Side-chain substitutions in a nanobody directed at a HigA antidote protein

The starting design is a nanobody (VHH) of 124 residues, modelled against a HigA-family addiction module antidote protein from Brevundimonas. All structures and binding outcomes described here are computed, and none comes from an assay.

Target sequence: MKRVVYPDRIQYRWTETDQVAKLAFPAHPGEIIRDEVLPAFGLSIVEVADALNVARPGFNNMLNGKRALTHEMALKIEAAFGVSAEMLTVAQNEYDLARARSRAREITAGIRKRAPFAA

Starting nanobody: QVQLVESVGGLVQPGDSLRLSCAASGPNFRLYSIAWFRQVPGKEREFVSHIIFSVFILYADSVEGRFTISRDSAKRTVYLQMNTLAPEDTAAYYCAARRITASLSVSPEEFDSWGQGTLVTVSS

Here is the predicted structure of the unmutated complex.
Amino acid sequence: MKRVVYPDRIQYRWTETDQVAKLAFPAHPGEIIRDEVLPAFGLSIVEVADALNVARPGFNNMLNGKRALTHEMALKIEAAFGVSAEMLTVAQNEYDLARARSRAREITAGIRKRAPFAA
Amino acid sequence: QVQLVESVGGLVQPGDSLRLSCAASGPNFRLYSIAWFRQVPGKEREFVSHIIFSVFILYADSVEGRFTISRDSAKRTVYLQMNTLAPEDTAAYYCAARRITASLSVSPEEFDSWGQGTLVTVSS
């Protein structure tokens, strides 16, 4: 019996299987935009901040991984550059989860795994 | 408009590994995403893997865990490392390029440029 779950849906995700995978930590989507997207269009950080009507310091912090890429920013990047907002938000989620996992002992302290009901 | 050339494929035994490369020429390579497709004669082309920039990667369920795609933009080359090959992996393998857009479709019609194809045969 075949299980049918979204048979034609394909989901993009950041992975650790290529040159980025040599890093111990997933890349922040801002760093991907800074290092791959903007150079592909030949634009400076200043030019893009002005074009997107965003404050330069906050934009620069996002590009350097110091501030999260918001859904609103993801939509602006998609509109300007054609990079999927879904891919960018997945990358942010993977980054955030990896950060949280580095603190897993602290975060999960005192949390008990629940056993299934025993008959 | 990019032009793509796959490396030579081969004949291998089940369980073997093989690495294919896709070399690109033409302007604006960094603005294109690269996918691998494969085709058995008499069947439709099957999506294998897609890489956007060097970090956004997708695999077909049938190859995930066994195949690895990577991209070296400086060398204008995309690689497909195929491990744990089985007879059902026998096919002509094609690399294809499309202009990066917000679309997530991997339908063959979305890809503008195609390599010539290279045959990979896994003996049974």

Residues are numbered sequentially along each chain, without an antibody numbering scheme. The nanobody sits mainly on its CDR2. Phe53, Val55 and Phe56 cover a largely hydrophobic surface made of target Ile32, Glu36, Val37, Val83, Met87 and Ala91, while Ser54 hydrogen-bonds to target Glu36. Ile52, Ile57 and Leu58 lie along the target's stretch from Ile10 to Thr15, where framework Glu64 forms a salt bridge with target Arg13. In CDR1, Leu31 rests against target Ala40 and Phe41. In CDR3, Ala102 makes a main-chain hydrogen bond with target Gly82, and Leu104 meets target Tyr12 and Met87.

Each mutant is compared with the reference, the best design up to that point, which at first is the starting design.

1. Once L31R/S103D is introduced, the nanobody is predicted to bind more tightly, and this mutant becomes the reference. In a somewhat altered pose, Arg31 keeps the leucine's contacts with target Ala40 and Phe41 and adds a hydrogen bond to the Ala40 backbone. Arginine can do both because it carries a polar tip on an aliphatic stem. CDR3 position 103 has no lasting contact as serine or aspartate, so Arg31 is the likelier cause, although this pair cannot establish that.

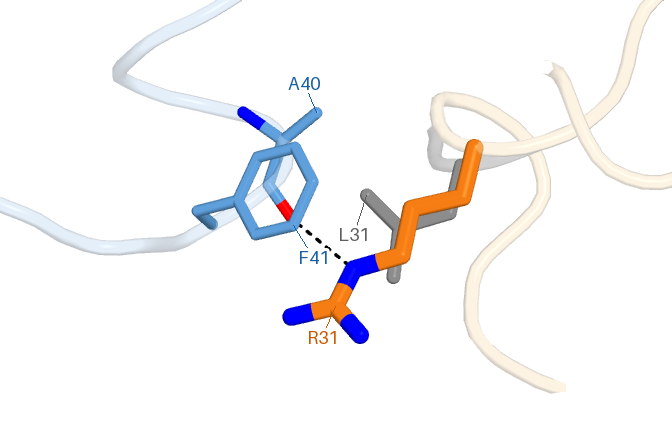
L31R beside target Ala40 and Phe41, with the old side chain in gray, the new one in orange and target residues in blue. Dashes in these pictures mark polar contacts in a single prediction; a bond that most other predictions lack is treated as absent in the text.

2. The L104P/E109D mutant is predicted to be neither stronger nor weaker, and the reference stands. Proline gives up the contacts of Leu104 with target Ser84 and Met87, while position 109 stays clear of the target. The nanobody also moves, breaking the salt bridge from its Glu64 to target Arg13. Neither lost interaction appears essential.

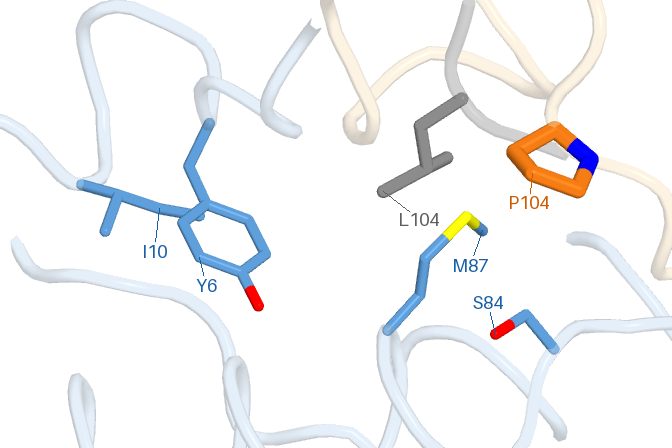
L104P with target Tyr6, Ile10, Ser84 and Met87.

3. For the reversion R31L, the predicted verdict is an impaired binder, and Arg31 stays. Leucine still lies against target Ala40 and Phe41, but its side chain cannot hydrogen-bond to the Ala40 backbone, and the pose changes. Since Asp103 is retained, this comparison isolates position 31 and suggests that the arginine's hydrogen bond is useful in this setting.

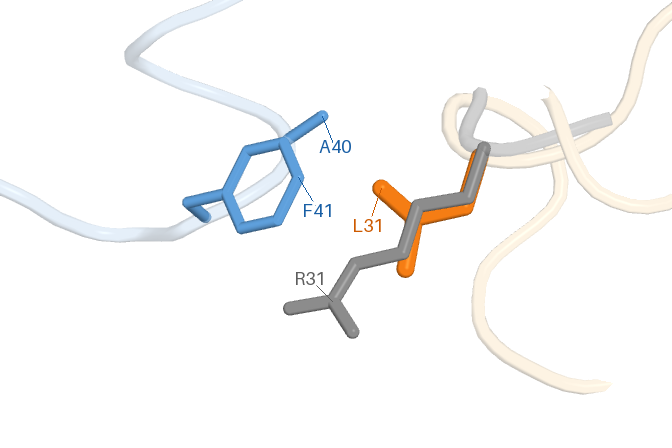
R31L with target Ala40 and Phe41.

4. With E109D alone, the nanobody is expected to bind as before, so the reference is unchanged. The substitution shortens an acidic CDR3 side chain that has no persistent contact with the target. Its neutrality implies that L104P was also roughly neutral in mutant 2.

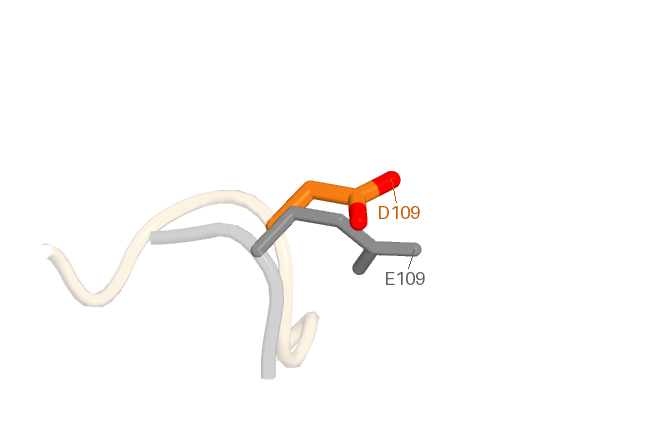
E109D, with no target residue near enough to be drawn.

5. Built from the same reference, I51N/S107G is the weaker binder in the model and is set aside. Ile51 in CDR2 and Ser107 in CDR3 only graze target Thr15 and Lys2, respectively, and their replacements lose even that. The nanobody settles differently, and its Arg31 loses the hydrogen bond to target Ala40. The damage may be indirect, since a polar residue at 51 or a flexible glycine at 107 could unsettle its loop.

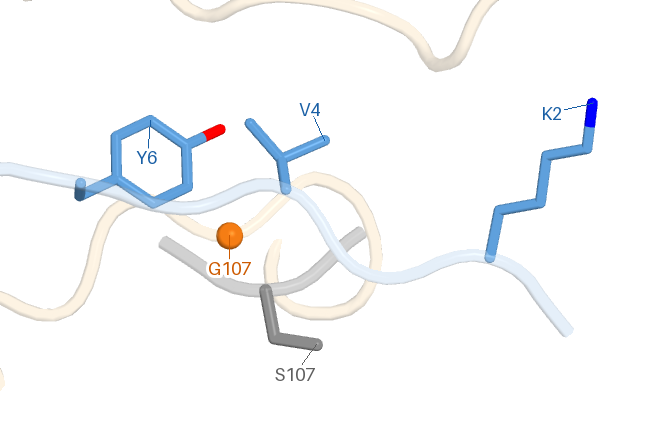
S107G with target Lys2, Val4 and Tyr6.

6. The computed verdict on F53L/S105F is a severely impaired binder, which is discarded. In the reference, Phe53 lies across target Glu36, Val37 and Val83, whereas Ser105 in CDR3 just brushes target Val4. The mutant cannot be placed reliably, so its contacts are unknown. Leucine may fill the aromatic ring's site poorly, or the added bulk at 105 may interfere.

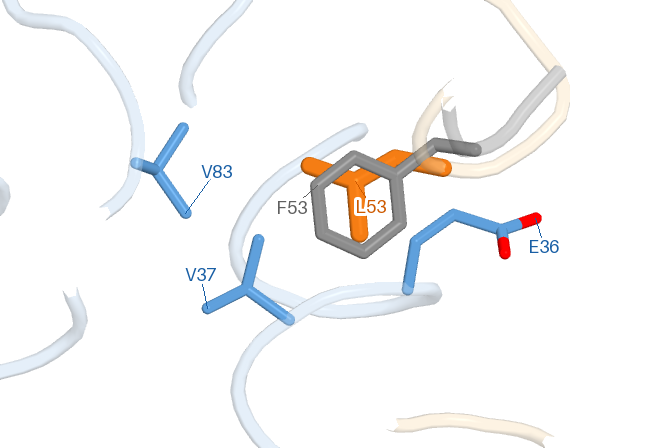
F53L with target Glu36, Val37 and Val83.

7. Once R30Y is made in CDR1, predicted binding is tighter, and the mutant becomes the reference. Arg30 met only target Ala40. Tyr30 reaches target Val37, Ala40, Phe41 and Val83 and hydrogen-bonds to the backbone of Phe81. A ring with a polar tip seems well matched to this hydrophobic patch with an accessible main chain.

The nanobody repositions as well. Phe53 trades target Val37 for Ile32, Phe56 reaches target Trp14, and framework Ser73 hydrogen-bonds to target Glu36. Arg31 loses its contact with target Phe41 and its hydrogen bond to Ala40.

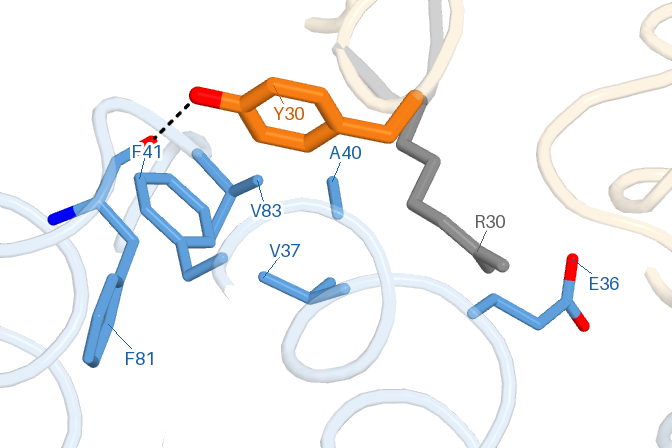
R30Y with target Val37, Ala40, Phe41, Phe81 and Val83, the old binder overlaid on the new pose.

8. The S54G mutant is predicted to be a far weaker binder and is not kept. Ser54 in CDR2 holds target Glu36 through both its backbone and its side chain, and without it no dependable pose emerges. Glycine removes the hydroxyl and loosens the main chain, either of which could undo this grip on the carboxylate. Here the loss belongs to a single substitution.

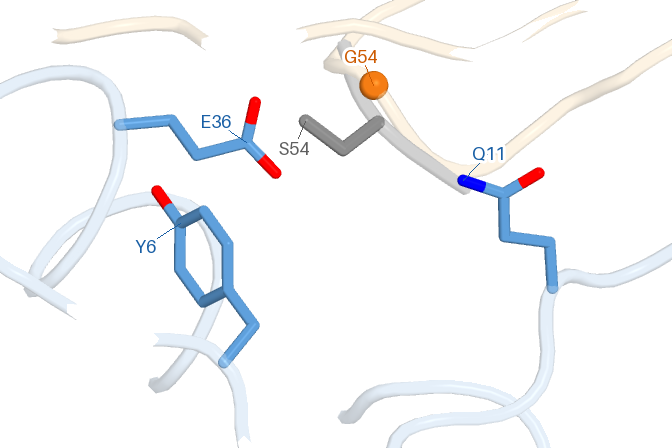
S54G with target Tyr6, Gln11 and Glu36, the mutant overlaid on the earlier pose.

9. For Y30R/F53I, the predicted verdict is a greatly impaired binder, and the reference is retained. The pair removes the tyrosine from the patch around target Phe41 and the phenylalanine from target Ile32 and Glu36, leaving no trustworthy placement. Earlier designs with Arg30 did have a defined pose, which casts suspicion on the branched, nonaromatic Ile53, although it is not tested alone.

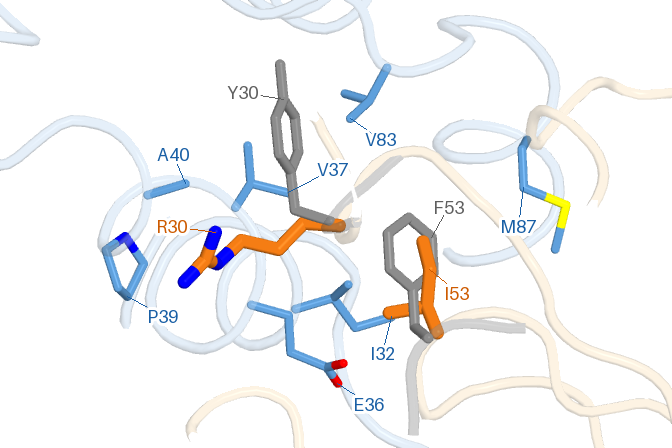
Y30R/F53I with target Ile32, Glu36, Val37, Ala40 and Val83, the mutant overlaid on the earlier pose.

10. With Y30M in place, the nanobody is modelled as binding more loosely, so Tyr30 stays. Methionine reaches target Val37 and Ala40 but misses Phe41, Val83 and the hydrogen bond to Phe81. As the pose adjusts, the nanobody's Arg31 takes up a bond to the Phe81 backbone, while its Phe53 and Phe56 leave target Glu36 and Trp14, respectively. Hydrophobicity alone seems insufficient at position 30: methionine, like arginine, covers less of the patch than tyrosine does.

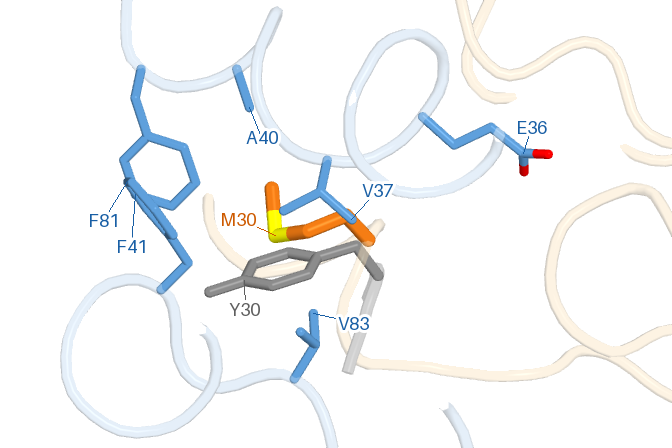
Y30M with target Val37, Ala40, Phe41, Phe81 and Val83.

11. The R31L/I57L/L104P mutant is the stronger binder by prediction and becomes the reference. Arg31 now only skims target Phe81, Gly82 and Val83, whereas Leu31 sits firmly against the last two. Leu57 in CDR2 and Pro104 in CDR3 remain as marginal as their predecessors, both lightly touching target Tyr12. The pose moves, and Phe56 parts from target Trp14.

No single substitution can be credited, but the contrast with mutant 3 is instructive. With Tyr30 present, arginine has already lost its bond to target Ala40, so position 31 faces a different surface, which may suit leucine better.

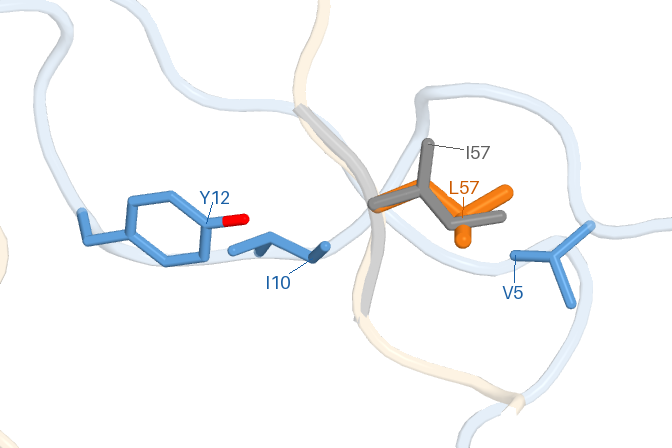
I57L with target Val5, Ile10 and Tyr12, the old binder overlaid on the new pose.

12. The computed verdict on F53L/T101F is a much poorer binder, and it is dropped. Phe53 had covered target Ile32, Glu36 and Val83, while Thr101 in CDR3 lay at the fringe of target Ser84 and Met87. The mutant finds no convincing position. Crowding by Phe101 is possible, but loss of the ring at 53 is the feature shared with mutants 6 and 9.

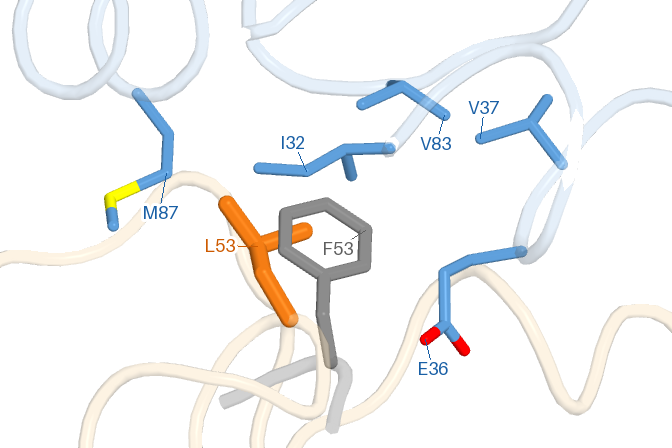
F53L with target Ile32, Glu36, Val37, Val83 and Met87, the mutant overlaid on the earlier pose.

13. Once Y59T/A102K is introduced, predicted binding is looser, and the reference holds. CDR2 position 59 has no stable contact with either side chain. In a shifted pose, Lys102 keeps the alanine's contact with target Glu86 and extends to Val90, but no salt bridge appears despite the opposite charges. The contacts do not explain the decline.

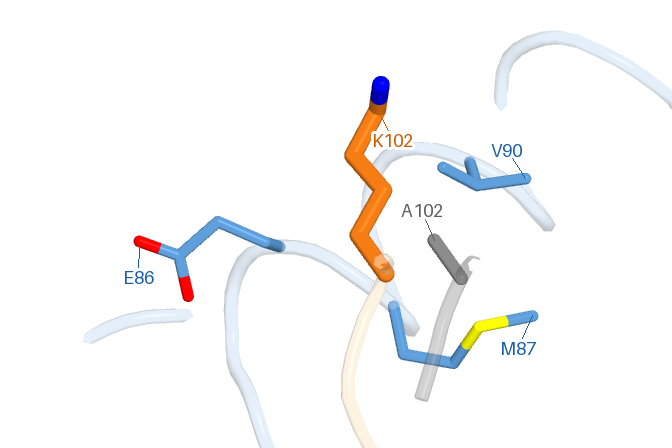
A102K with target Glu86, Met87 and Val90.

14. The S54R/I100E mutant is expected to be a far weaker binder and is rejected. Arg54 abandons the serine's hydrogen bonds to target Glu36, instead meeting target Ala27 and forming a salt bridge with Asp35. In CDR3, Glu100 retains little of the isoleucine's nonpolar contact with target Met87. CDR2 slides: Val55 moves from target Ala27 and Ile32 to Met87 and Ala91, displacing Phe56 from Ala91. Either substitution may be responsible, and the new salt bridge does not make up the loss.

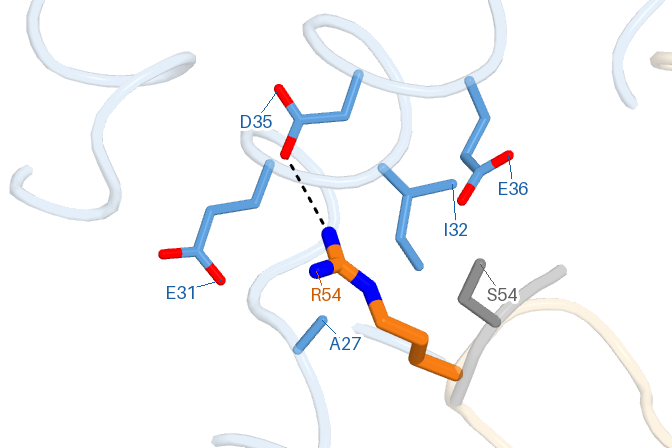
S54R with target Ala27, Ile32, Asp35 and Glu36, the old binder overlaid on the new pose.

15. For L58I/S107A, the predicted verdict is an equivalent binder, leaving the reference in place. With some movement of the nanobody, Ile58 rests on target Ile10 where Leu58 rested on Tyr12. Position 107 remains away from the target. One hydrophobic contact apparently substitutes for another at this edge of CDR2.

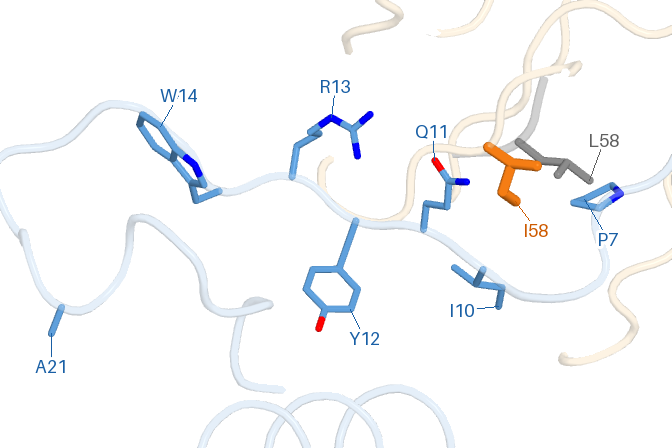
L58I with target Ile10, Gln11, Tyr12 and Arg13.

16. With S54Y/L57N/S107H, the nanobody is computed to bind more loosely, and the mutant is not carried forward. Tyr54 lies against target Ile32 and Asp35 but forfeits the hydrogen bonds to Glu36. Asn57 loses the leucine's slight contacts with target Ile10 and Tyr12, and His107 adds none. In the rearranged complex, Phe53 reaches target Met87 and framework Arg71 forms a salt bridge with target Glu36. That bridge may soften the loss, though the three substitutions cannot be separated.

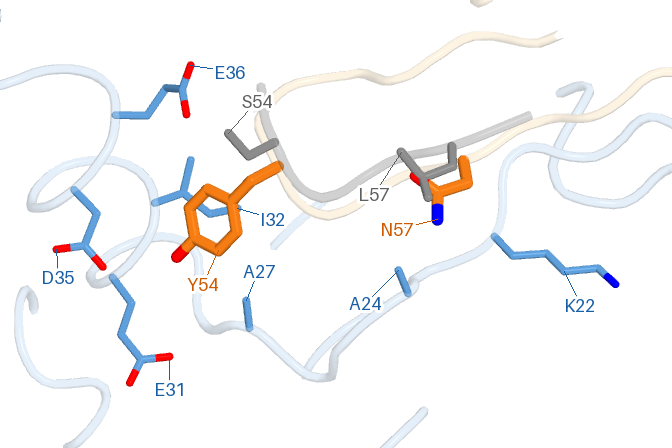
S54Y/L57N with target Ala27, Ile32, Asp35 and Glu36.

17. The I52F/F53L/P104K mutant is a far weaker binder in the model, and the reference is kept. Ile52 had fitted against target Tyr12 and Met87, Phe53 against target Ile32, Glu36 and Val83, and Pro104 only loosely against Tyr12. No credible complex is obtained. A ring at 52 evidently does not rescue the loss of one at 53, and its bulk or the charge of Lys104 may do further harm.

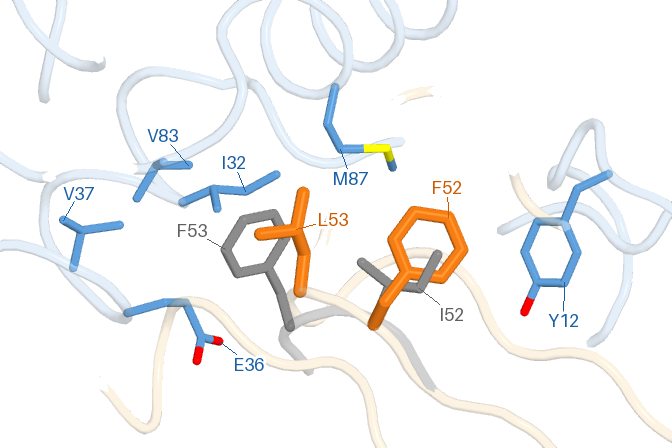
I52F/F53L with target Tyr12, Ile32, Glu36, Val83 and Met87, the mutant overlaid on the earlier pose.

The best design overall is mutant 11. It differs from the start by R30Y/I57L/S103D/L104P, position 31 having returned to leucine. It is predicted to bind far better than the starting design, with moderate confidence in the modelled interface.

Final nanobody: QVQLVESVGGLVQPGDSLRLSCAASGPNFYLYSIAWFRQVPGKEREFVSHIIFSVFLLYADSVEGRFTISRDSAKRTVYLQMNTLAPEDTAAYYCAARRITADPSVSPEEFDSWGQGTLVTVSS

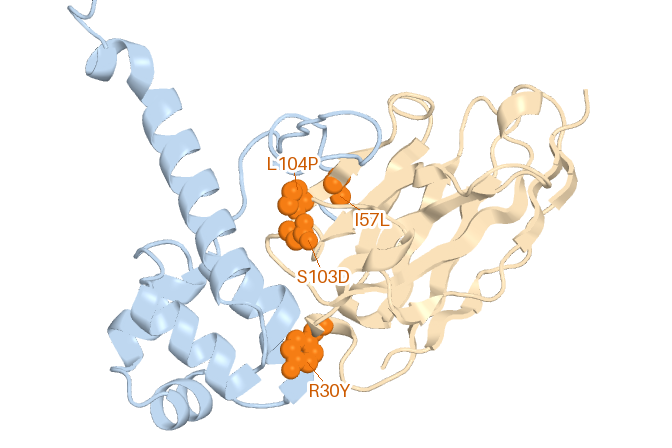
The final complex, with the target in pale blue, the nanobody in pale orange and side chains that differ from the start as orange spheres.

For this target, the predictions favor a binder that covers the hydrophobic faces of its helices and adds a few well-placed hydrogen bonds. Binder position 30 prefers tyrosine to arginine or methionine, spanning target Val37, Ala40, Phe41 and Val83 and bonding to the Phe81 backbone. Position 54 prefers serine, small and able to hydrogen-bond to target Glu36. Phenylalanine appears necessary at 53, since every mutant with leucine or isoleucine there fares far worse, although each also carries another substitution. Position 31 depends on its neighbor: arginine is favored beside Arg30, while leucine accompanies Tyr30 in the best design.

Around these, the nanobody's nonpolar Ile52, Val55, Phe56, Leu58 and Ile100 cover target Tyr12, Ala27, Ile32, Met87 and Ala91, and its His50, Ser73 and Arg99 hydrogen-bond to target Tyr12, Glu36 and the Gly82 backbone, respectively. Their individual contributions are untested. Conservative substitutions at 58 and 109 appear tolerated but bring no predicted gain. The predictions argue against aliphatic residues at 53, against glycine or large side chains at 54, and against giving up the hydrogen bonds to target Glu36 for a salt bridge elsewhere.